What a nanobody needs to hold an Amphi-Trp domain

Target, the Amphi-Trp domain-containing protein from Chloroflexota: MSQNKEPQHKYFNLKSQDLKTQLQNLENYISIASKEKIEIWIDSDQETFLAIAPLKAVTAKLKCSILEVEKGIWRIKLSSY
Starting nanobody, numbered like the target by counting along the chain: QVQLQESGGGLVQAGGSLRLSCAASGRLSGVTALGWFRQAPGTEREFVAAITYSGGSTYYADSVKGRFTISIDKAKNTVYLQMNSLKPEDTAVYYCAAQFLRRSGEFENYWGQGTQVTVSS

The predicted pose of the binder on its target:
């Protein structure tokens, strides 16, 4: 714990985007996480996105986790193994 | 922890219909969504449809919208894929997937063994 820096990541906030756009962006985020070996943080409030994103990400061989960052707003984290 | 068994695949003529079933068992309290993927020879596994375990929200790949319907019977822990207006390009092995959320907040997918769907012209 000591001397740890905040994790380096790219952050994407999708709350204002429609579902189709959120899911289209997800393909790019999976590619970035796979190629750049950096953590990707994605915030969404859409139940359908939150159901699809982990299925696709883990299928693409990424680690995927979630936490609630605000009431009704969830953060998906993608990273390489 | 989660076992998935697909059934209902087979050979069908173009324009026909099939209904796939996926029975889920095991530690289901962590399951947040179920879905279907498919894979044709020489291709990557492709998303087809998903449904939230508790909420009934659904999503479909563009290639199957209007033709396929995903549904869940929570009493039987079984997810279905109704496939109508089948085309030769729908030929693939169809895999059931369960999205499991661990207490750590990490997701894990569980997979069935797959069921073959073959659509002849």
């Amino acid at each position: 714990m000591s001397q740890n820096k905040e994790p380096q990541h790219k952050y994407f906030n999708l709350k204002s985007q429609d579902l189709k756009t959120q899911l289209q962006n997800l393909e790019n985020y999976i590619s970035i996480a796979s190629k750049e070996k950096i953590e990707i943080w994605i915030d969404s409030d859409q139940e359908t996105f939150l159901a699809i994103a982990p299925l696709k990400a883990v299928t693409a061989k990424l680690k995927c986790s979630i936490l609630e960052v605000e009431k009704g707003i969830w953060r998906i984290k993608l990273s390489s193994y | 922890q989660v076992q998935l068994q697909e059934s209902g695949g087979g050979l069908v003529q173009a324009g026909g219909s099939l209904r796939l079933s996926c029975a889920a068992s095991g530690r289901l309290s962590g399951v947040t969504a179920l879905g279907w993927f498919r894979q044709a020879p020489g291709t990557e596994r492709e998303f087809v449809a998903a449904i939230t375990y508790s909420g009934g929200s659904t999503y479909y790949a563009d290639s199957v919208k209007g033709r396929f319907t995903i549904s869940i019977d929570k009493a039987k822990n079984t997810v279905y894929l109704q496939m109508n207006s089948l085309k030769p390009e729908d030929t693939a092995v169809y895999y059931c997937a369960a999205q499991f959320l661990r207490r750590s907040g990490e997701f894990e997918n569980y997979w069935g063994q797959g069921t073959q769907v073959t659509v002849s012209s």

Every structure and every binding effect described here is computed, a prediction rather than a measurement.

1. Q: The starting design is the current lead. Should I prioritize G55N (in CDR2) plus G105K (in CDR3) when choosing which binders to make?
A: No particular reason; predicted binding is about unchanged, and the starting design stays the lead. G55 has no steady target contact, and N55 only grazes the target's E47 and T48. G105 shares a backbone-to-backbone hydrogen bond with the target's I66. K105 keeps that bond and also lies against I66. Nearby, the binder's T52 gains contact with T48 and A51, and S54 gains a hydrogen bond to E47. Those additions bring no predicted gain, and the contacts don't say why.

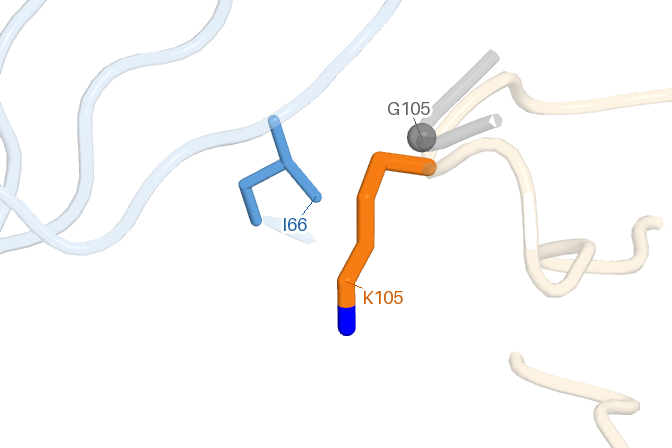
Close-up of G105K, with the old side chain in gray, the new one in orange and the target's I66 in blue. The close-ups each come from a single predicted structure, whose polar contacts are dashed; the description keeps to bonds found in a majority of the models.

2. Q: Is binding to the target worse or better with S54R (CDR2) and Q99A (CDR3) together?
A: Better, by prediction, and this variant becomes the current lead. Q99's side chain hydrogen-bonds to the backbone of the target's A51 and rests on P54 and L55. A99 cannot make that bond and touches only L55. R54, like S54 before it, finds no steady partner. Meanwhile the binder's T32 reaches A51, A50 reaches I52 and T52 reaches T48, while F107 loses S65. The gain may come from those new neighboring contacts, but the pair doesn't show which substitution matters.

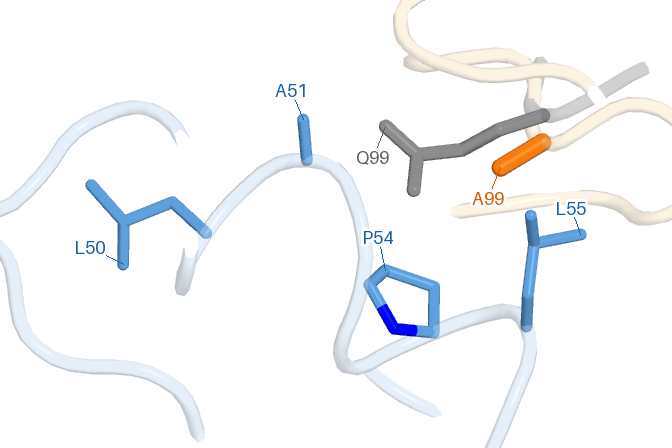
Close-up of Q99A, with the target's L50, A51, P54 and L55.

3. Q: Does S57I, a single substitution in CDR2, leave binding unchanged?
A: No, predicted binding goes up, and I57 joins the current lead. Both S57 and I57 sit against the target's T48. Elsewhere, the binder's Y59 gains a hydrogen bond to E27, and A99 now meets P54. With nothing else changed, the predicted gain belongs to this substitution. A plausible reason is size: isoleucine is larger and oilier than serine, so it can cover more of the target's surface.

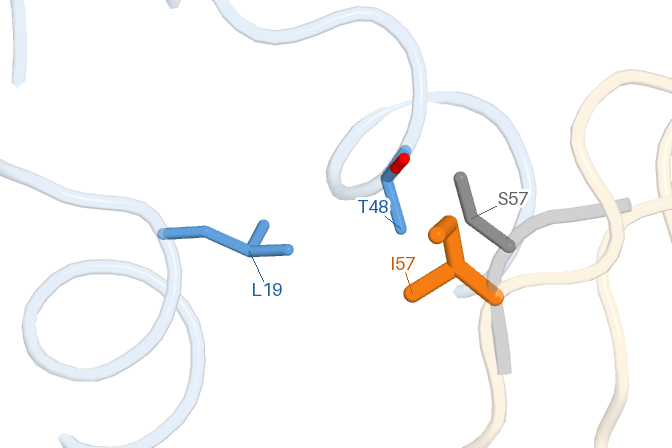
Close-up of S57I, with the target's L19 and T48.

4. Q: True or false: relative to the current lead, L34F (CDR1) with N109T (CDR3) would favor binding to the target.
A: True, by prediction; the variant ranks better and becomes the current lead. Yet the contacts hardly move. L34 only skims the target's L55, and so does F34. N109 rests on V58, and so does T109. Threonine is a little less polar than asparagine, which may suit the oily V58 better, but that is an inference. The listed contacts don't explain the gain, and the two substitutions aren't separated.

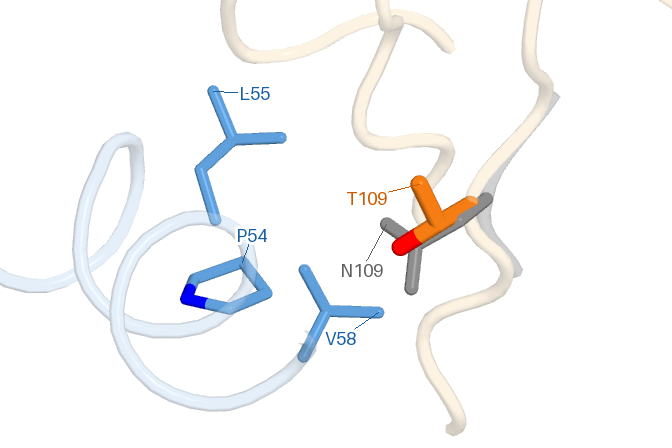
Close-up of N109T, with the target's P54, L55 and V58.

5. Q: Should I prioritize F34L (CDR1) plus T52D (CDR2)?
A: No particular reason; predicted binding is about unchanged, so the current lead keeps F34 and T52. Residue 34 skims L55 either way. T52 touches the target's T48 and I52; D52 stays on T48 and adds a hydrogen bond to it, but leaves I52. The binder's A33 picks up I52, and I57 picks up L19. Perhaps the polar gain at T48 roughly offsets the oily contact D52 gives up. Since F34 reverts here without a clear loss, the value of L34F remains uncertain.

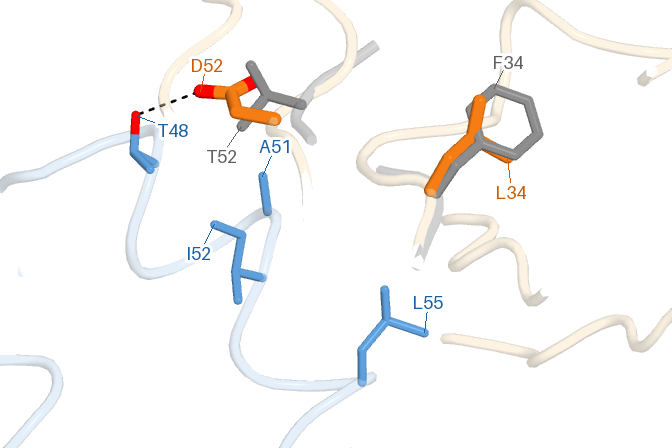
Close-up of T52D and F34L, with the target's T48, A51, I52 and L55.

6. Q: Is binding worse or better with I57S (CDR2) and A99Q (CDR3), which restore two of the starting residues?
A: Much worse, by prediction, and the current lead stands. S57 still touches T48 and even hydrogen-bonds to it. Q99 rests on P54 and L55, as A99 does, but without the bond to A51 that it makes in the starting design. R54 gains a salt bridge with the target's E47, Y59 gains I52 and F107 gains S65. Against that, T32 loses both its contact with A51 and its side-chain hydrogen bond to A51's backbone, and A50 loses I52. The loss may reflect these CDR1 and CDR2 contacts; the share of each substitution is unknown.

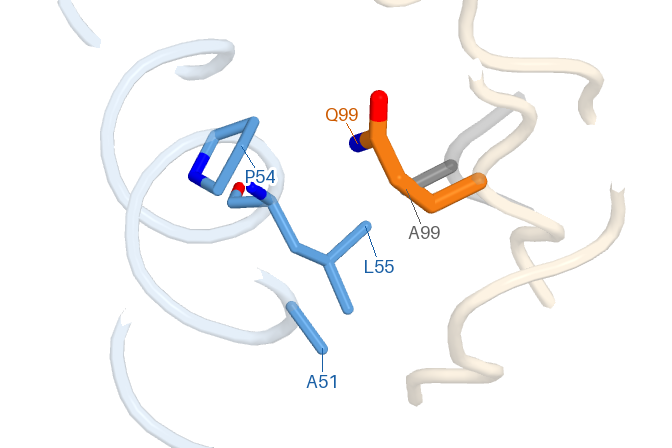
Close-up of A99Q, with the target's A51, P54 and L55.

7. Q: Does A33L, a single substitution in CDR1, leave binding unchanged?
A: No, predicted binding goes down sharply, and A33 stays in the current lead. A33 is a small residue resting on the target's A51. With L33, the model finds no placement it can trust, so there are no new contacts to read. The likely reason is bulk: leucine is much larger than alanine, and the space beside A51 may not admit it. As nothing else changes, the predicted loss is L33's own.

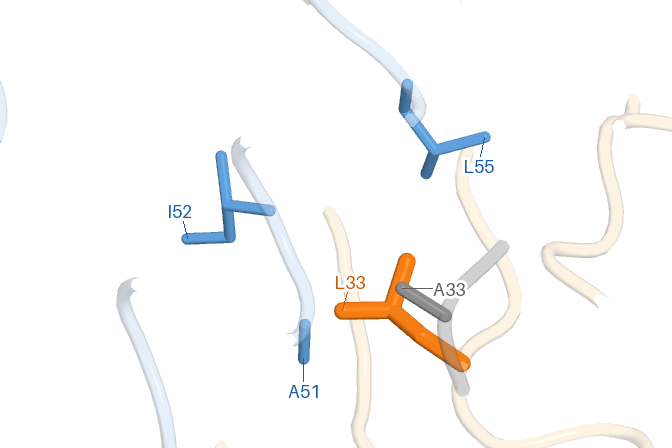
Close-up of A33L, with the target's A51, I52 and L55.

8. Q: True or false: relative to the current lead, L101I with F107T, both in CDR3, would favor binding.
A: False; the pair is predicted to disfavor binding strongly, and the lead is unchanged. I101 sits on the target's I66, just as L101 does. T107 keeps F107's contacts with P54, C64 and I66 and its backbone-to-backbone bond with C64, and its side chain adds a hydrogen bond to C64's backbone. Y59 gains I52 while A50 loses it. One inference is that threonine, small and without a ring, covers this oily patch less well than phenylalanine. The pair leaves the blame shared.

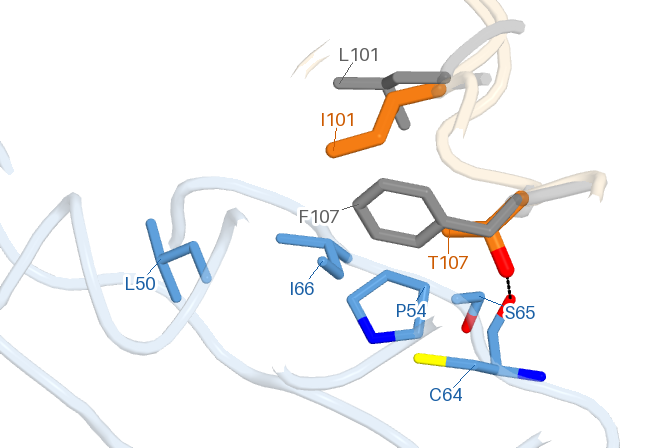
Close-up of F107T and L101I, with the target's L50, P54, C64, S65 and I66.

9. Q: Should I prioritize T52N (CDR2) plus L101Y (CDR3)?
A: No, deprioritize it; predicted binding falls far, and the current lead holds. T52 rests on T48 and I52, whereas N52 has only a hydrogen bond to T48. L101 lies firmly on I66, but Y101 merely brushes it. T32's hydrogen bond to the backbone of A51 also goes, as does A99's contact with P54. The likeliest reading is a loss of oily contact at I52 and I66, though the variant cannot say which position costs more.

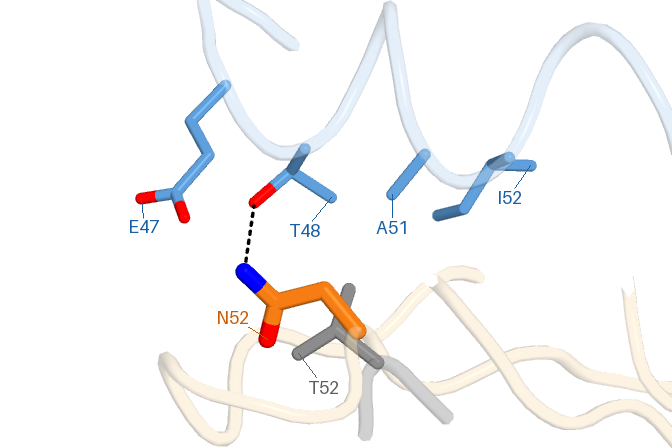
Close-up of T52N, with the target's E47, T48, A51 and I52.

10. Q: Is binding worse or better with A33I (CDR1) and G105Q (CDR3)?
A: Much worse, by prediction; the current lead keeps A33 and G105. In the lead, A33 touches A51, and G105 shares its backbone bond with I66. The model gives neither I33 nor Q105 a dependable position, so what replaces those contacts is unknown. Isoleucine, like the leucine tried alone at this position, is much bulkier than alanine, and that may be enough to upset the fit. Q105's part cannot be separated.

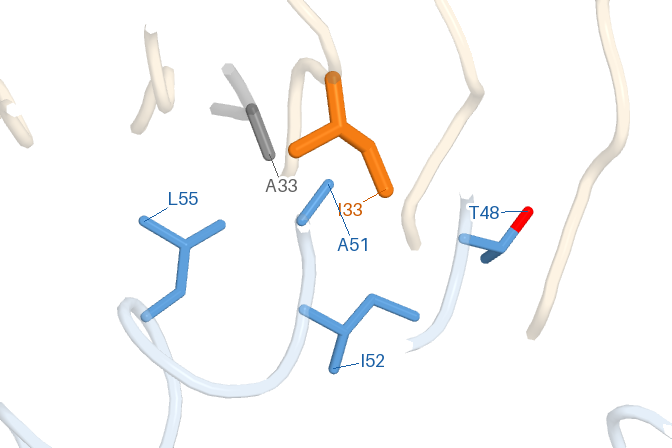
Close-up of A33I, with the target's T48, A51, I52 and L55.

11. Q: Does G35F (CDR1) together with Y59D (CDR2) leave binding unchanged?
A: No, predicted binding goes down by a wide margin, and the lead stays put. G35 lies at the margin of L55. Y59 rests on the target's L23 and K56. Neither F35 nor D59 can be placed with confidence. Aspartate might be drawn to the positive charge of K56, but it is small, charged and has no ring to set against oily L23, which may be the problem. F35 could equally be at fault.

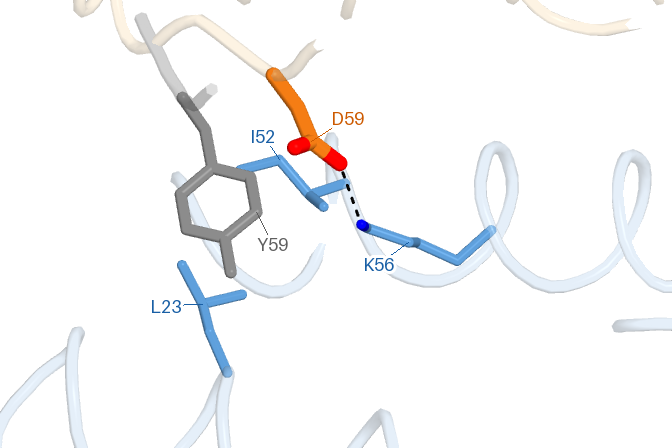
Close-up of Y59D, with the target's L23, I52 and K56.

12. Q: True or false: relative to the current lead, F107W, a single CDR3 substitution, would favor binding.
A: False; it is predicted to disfavor binding strongly, so F107 remains. This one is instructive. W107 holds on to P54, C64 and I66 and to the backbone-to-backbone bond with C64, and it also touches L50, S65 and I76. More contact, then, yet a much poorer prediction. The contacts don't explain it; perhaps the larger ring system fits only under strain. Since the substitution stands alone, the predicted loss is its own.

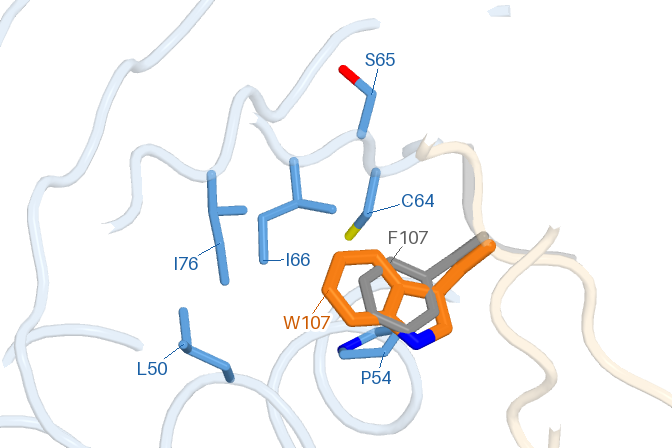
Close-up of F107W, with the target's L50, P54, C64, S65, I66 and I76.

13. Q: Should I prioritize G105P plus F107M, both in CDR3?
A: No, deprioritize it; predicted binding drops far below the current lead, which is kept. P105 preserves the backbone-to-backbone bond with I66 and touches S65 and I66. M107 keeps P54 and I66 but loses C64, both the contact and the backbone bond. S104's side chain gains a hydrogen bond to I66's backbone, and Y59 gains I52, while A99 leaves P54 and L101 leaves I66. Methionine is oily but has no aromatic ring, which may matter here. The proline may contribute too.

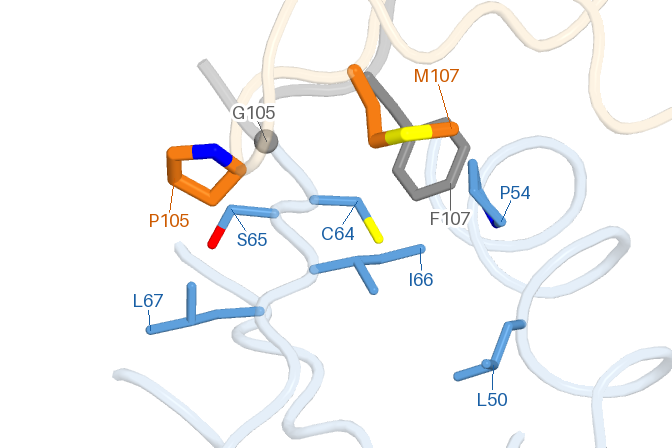
Close-up of F107M and G105P, with the target's L50, P54, C64, S65, I66 and L67.

14. Q: Is binding worse or better with T32S (CDR1) and A50K (CDR2)?
A: Much worse, by prediction, and the lead is unchanged. T32 touches A51 and hydrogen-bonds through its side chain to A51's backbone; A50 rests on I52. For S32 and K50 the model offers no reliable placement. Serine could in principle make a similar bond, so the more suspicious change is lysine, long and charged, where a small residue meets oily I52. That is an inference, because the two are never tried apart.

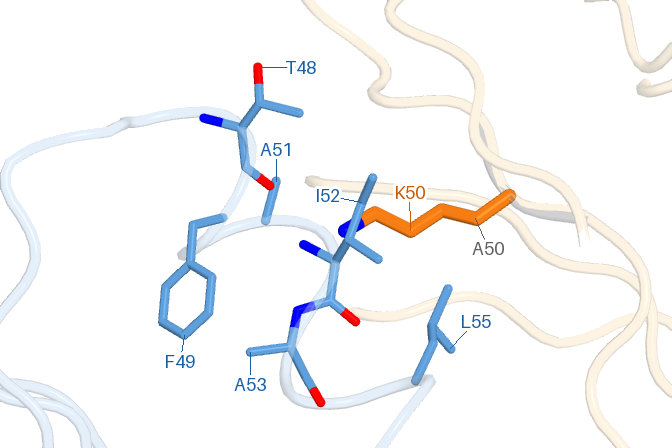
Close-up of A50K, the variant laid onto the earlier design's pose, with the target's T48, F49, A51, I52, A53 and L55.

15. Q: Does G35H (CDR1) with F107Y (CDR3) leave binding unchanged?
A: No, predicted binding goes down heavily, and the current lead keeps G35 and F107. G35 just meets L55, while F107 covers P54, C64 and I66 and pairs backbone to backbone with C64. Neither H35 nor Y107 settles into a position worth trusting. Tyrosine keeps the ring but adds a polar hydroxyl, which may be unwelcome on this oily patch. Histidine's bulk in place of glycine is an equally open suspect.

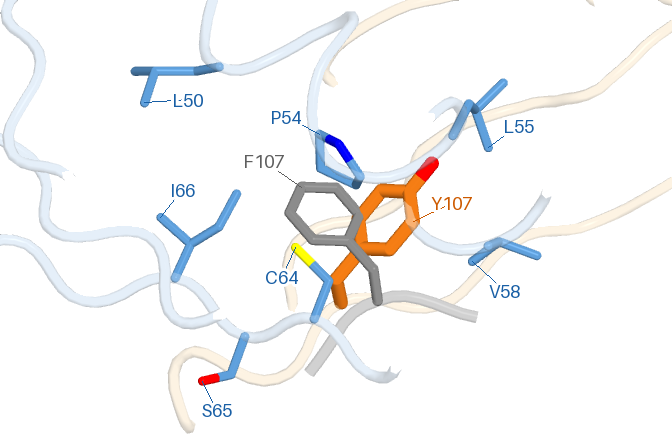
Close-up of F107Y, with the target's L50, P54, L55, V58, C64, S65 and I66.

16. Q: True or false: relative to the current lead, G35D (CDR1) with E106Y (CDR3) would favor binding.
A: False; the pair is predicted to disfavor binding strongly, and the lead stays. Here the whole binder shifts on the target. D35 presses on L55, which G35 only skims, and Y106 rests on S65, where E106 has just slight contact with C64 and S65. F47 gains I52, and A97 and T109 gain L55. In exchange, T32 loses its contact and its bond with A51, and F37 loses V58. A charged aspartate against oily L55 is a poor match, which may be part of the cause.

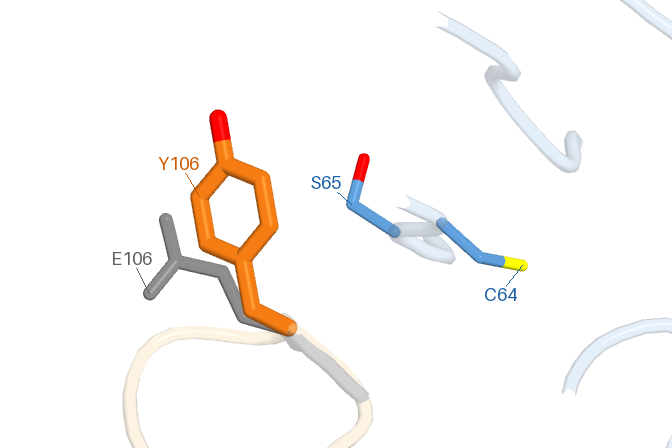
Close-up of E106Y, with the target's C64 and S65.

17. Q: Should I prioritize G35F (CDR1) plus T52V (CDR2)?
A: No, deprioritize it; predicted binding falls steeply, and the current lead is retained. G35 has only its slight contact with L55, and T52 sits on T48 and I52. The modelled positions of F35 and V52 are too uncertain to interpret. Valine is close to threonine in size, so the big step from glycine to phenylalanine looks the likelier trouble. Still, T52V is not tested alone.

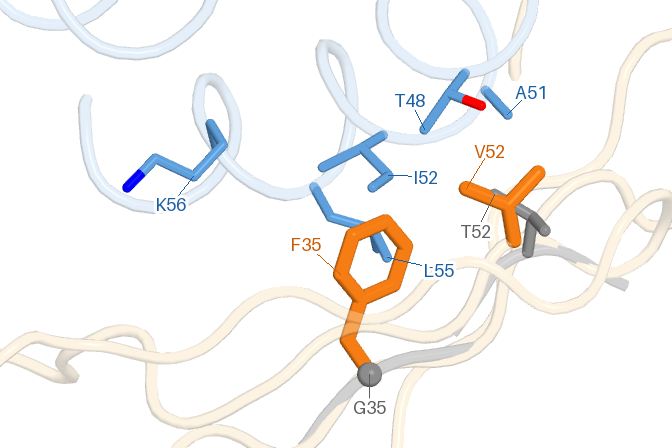
Close-up of T52V and G35F, the variant laid onto the earlier design's pose, with the target's T48, A51, I52, L55 and K56.

18. Q: Is binding worse or better with L101V and E106K, both in CDR3?
A: Worse, by prediction, though not drastically; the current lead keeps L101 and E106. V101 still rests on I66, and K106 has the same slight contact with C64 and S65 as E106. The recorded difference is elsewhere: A99 loses P54. Valine is smaller than leucine and may cover less of I66, but the reversal of charge at 106 could also play a part.

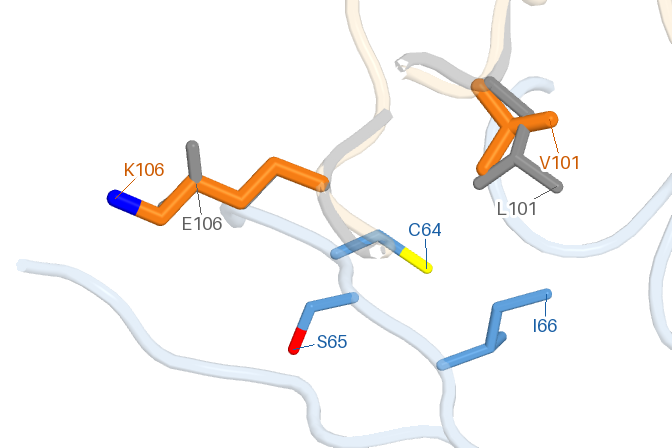
Close-up of E106K and L101V, with the target's C64, S65 and I66.

19. Q: Does A33I (CDR1) with Y59F (CDR2) leave binding unchanged?
A: No, predicted binding goes down greatly, and the current lead keeps A33 and Y59. A33 rests on A51, and Y59 on L23 and K56. The model is unsure where I33 and F59 go. Phenylalanine differs from tyrosine only by a missing hydroxyl, so the extra bulk of I33 is the more likely culprit, in line with the other large residues tried there. The cost of Y59F by itself stays unknown.

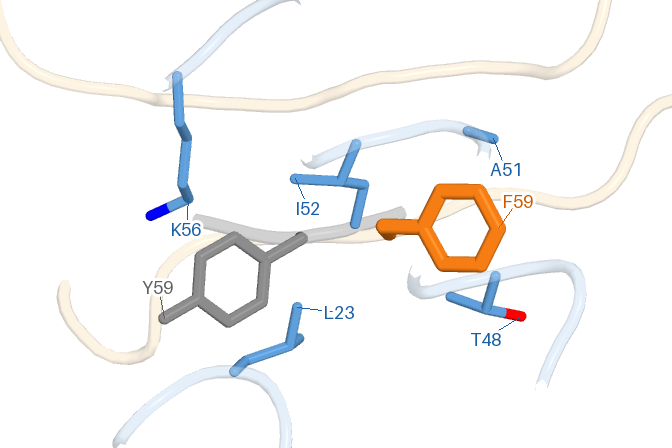
Close-up of Y59F, with the target's L23, T48, A51, I52 and K56.

The overall best is therefore the lead set by variant 4, which carries L34F, S54R, S57I, Q99A and N109T and is predicted to bind far better than the starting design: QVQLQESGGGLVQAGGSLRLSCAASGRLSGVTAFGWFRQAPGTEREFVAAITYRGGITYYADSVKGRFTISIDKAKNTVYLQMNSLKPEDTAVYYCAAAFLRRSGEFETYWGQGTQVTVSS

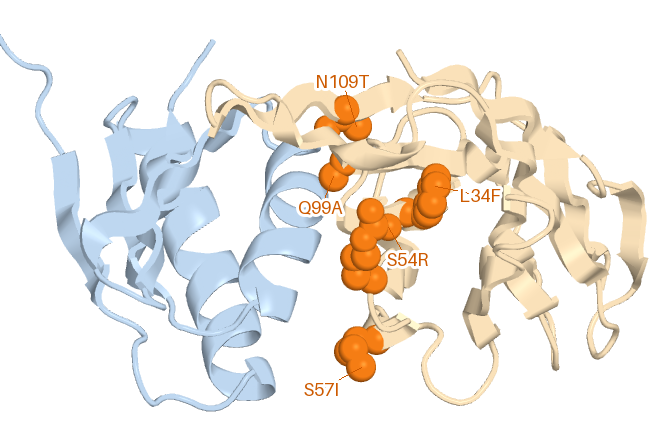
The whole final complex, with the target in pale blue, the binder in pale orange and the side chains that differ from the start as orange spheres.

Q: What does this target want from a binder?
A: The predictions favor a mostly oily surface, closely fitted. At 107 they favor phenylalanine, set against P54, C64 and I66: tryptophan fails alone, and threonine, methionine and tyrosine fail in pairs. At 33 they favor alanine beside A51; leucine fails alone, and isoleucine in two pairs. Large residues there are best avoided.

At 57, isoleucine on T48 is the one gain pinned to a single substitution. At 101, leucine on I66 looks best, since valine, isoleucine and tyrosine all sit in weaker pairs. The same caution covers Y59 on L23 and K56, G35 near L55, and T32 and A50 beside A51 and I52: the predictions favor leaving them alone, but no substitution there is tested singly. Position 52 is less clear, as aspartate is tolerated in one pair while asparagine and valine appear in poor ones. Position 105 accepts lysine in the starting design, but glutamine and proline belong to failing pairs.

Alanine at 99, arginine at 54, phenylalanine at 34 and threonine at 109 come with predicted gains whose individual shares are unknown. Finally, added contacts are no guarantee: F107W touches more of the target and is still predicted to bind far less well.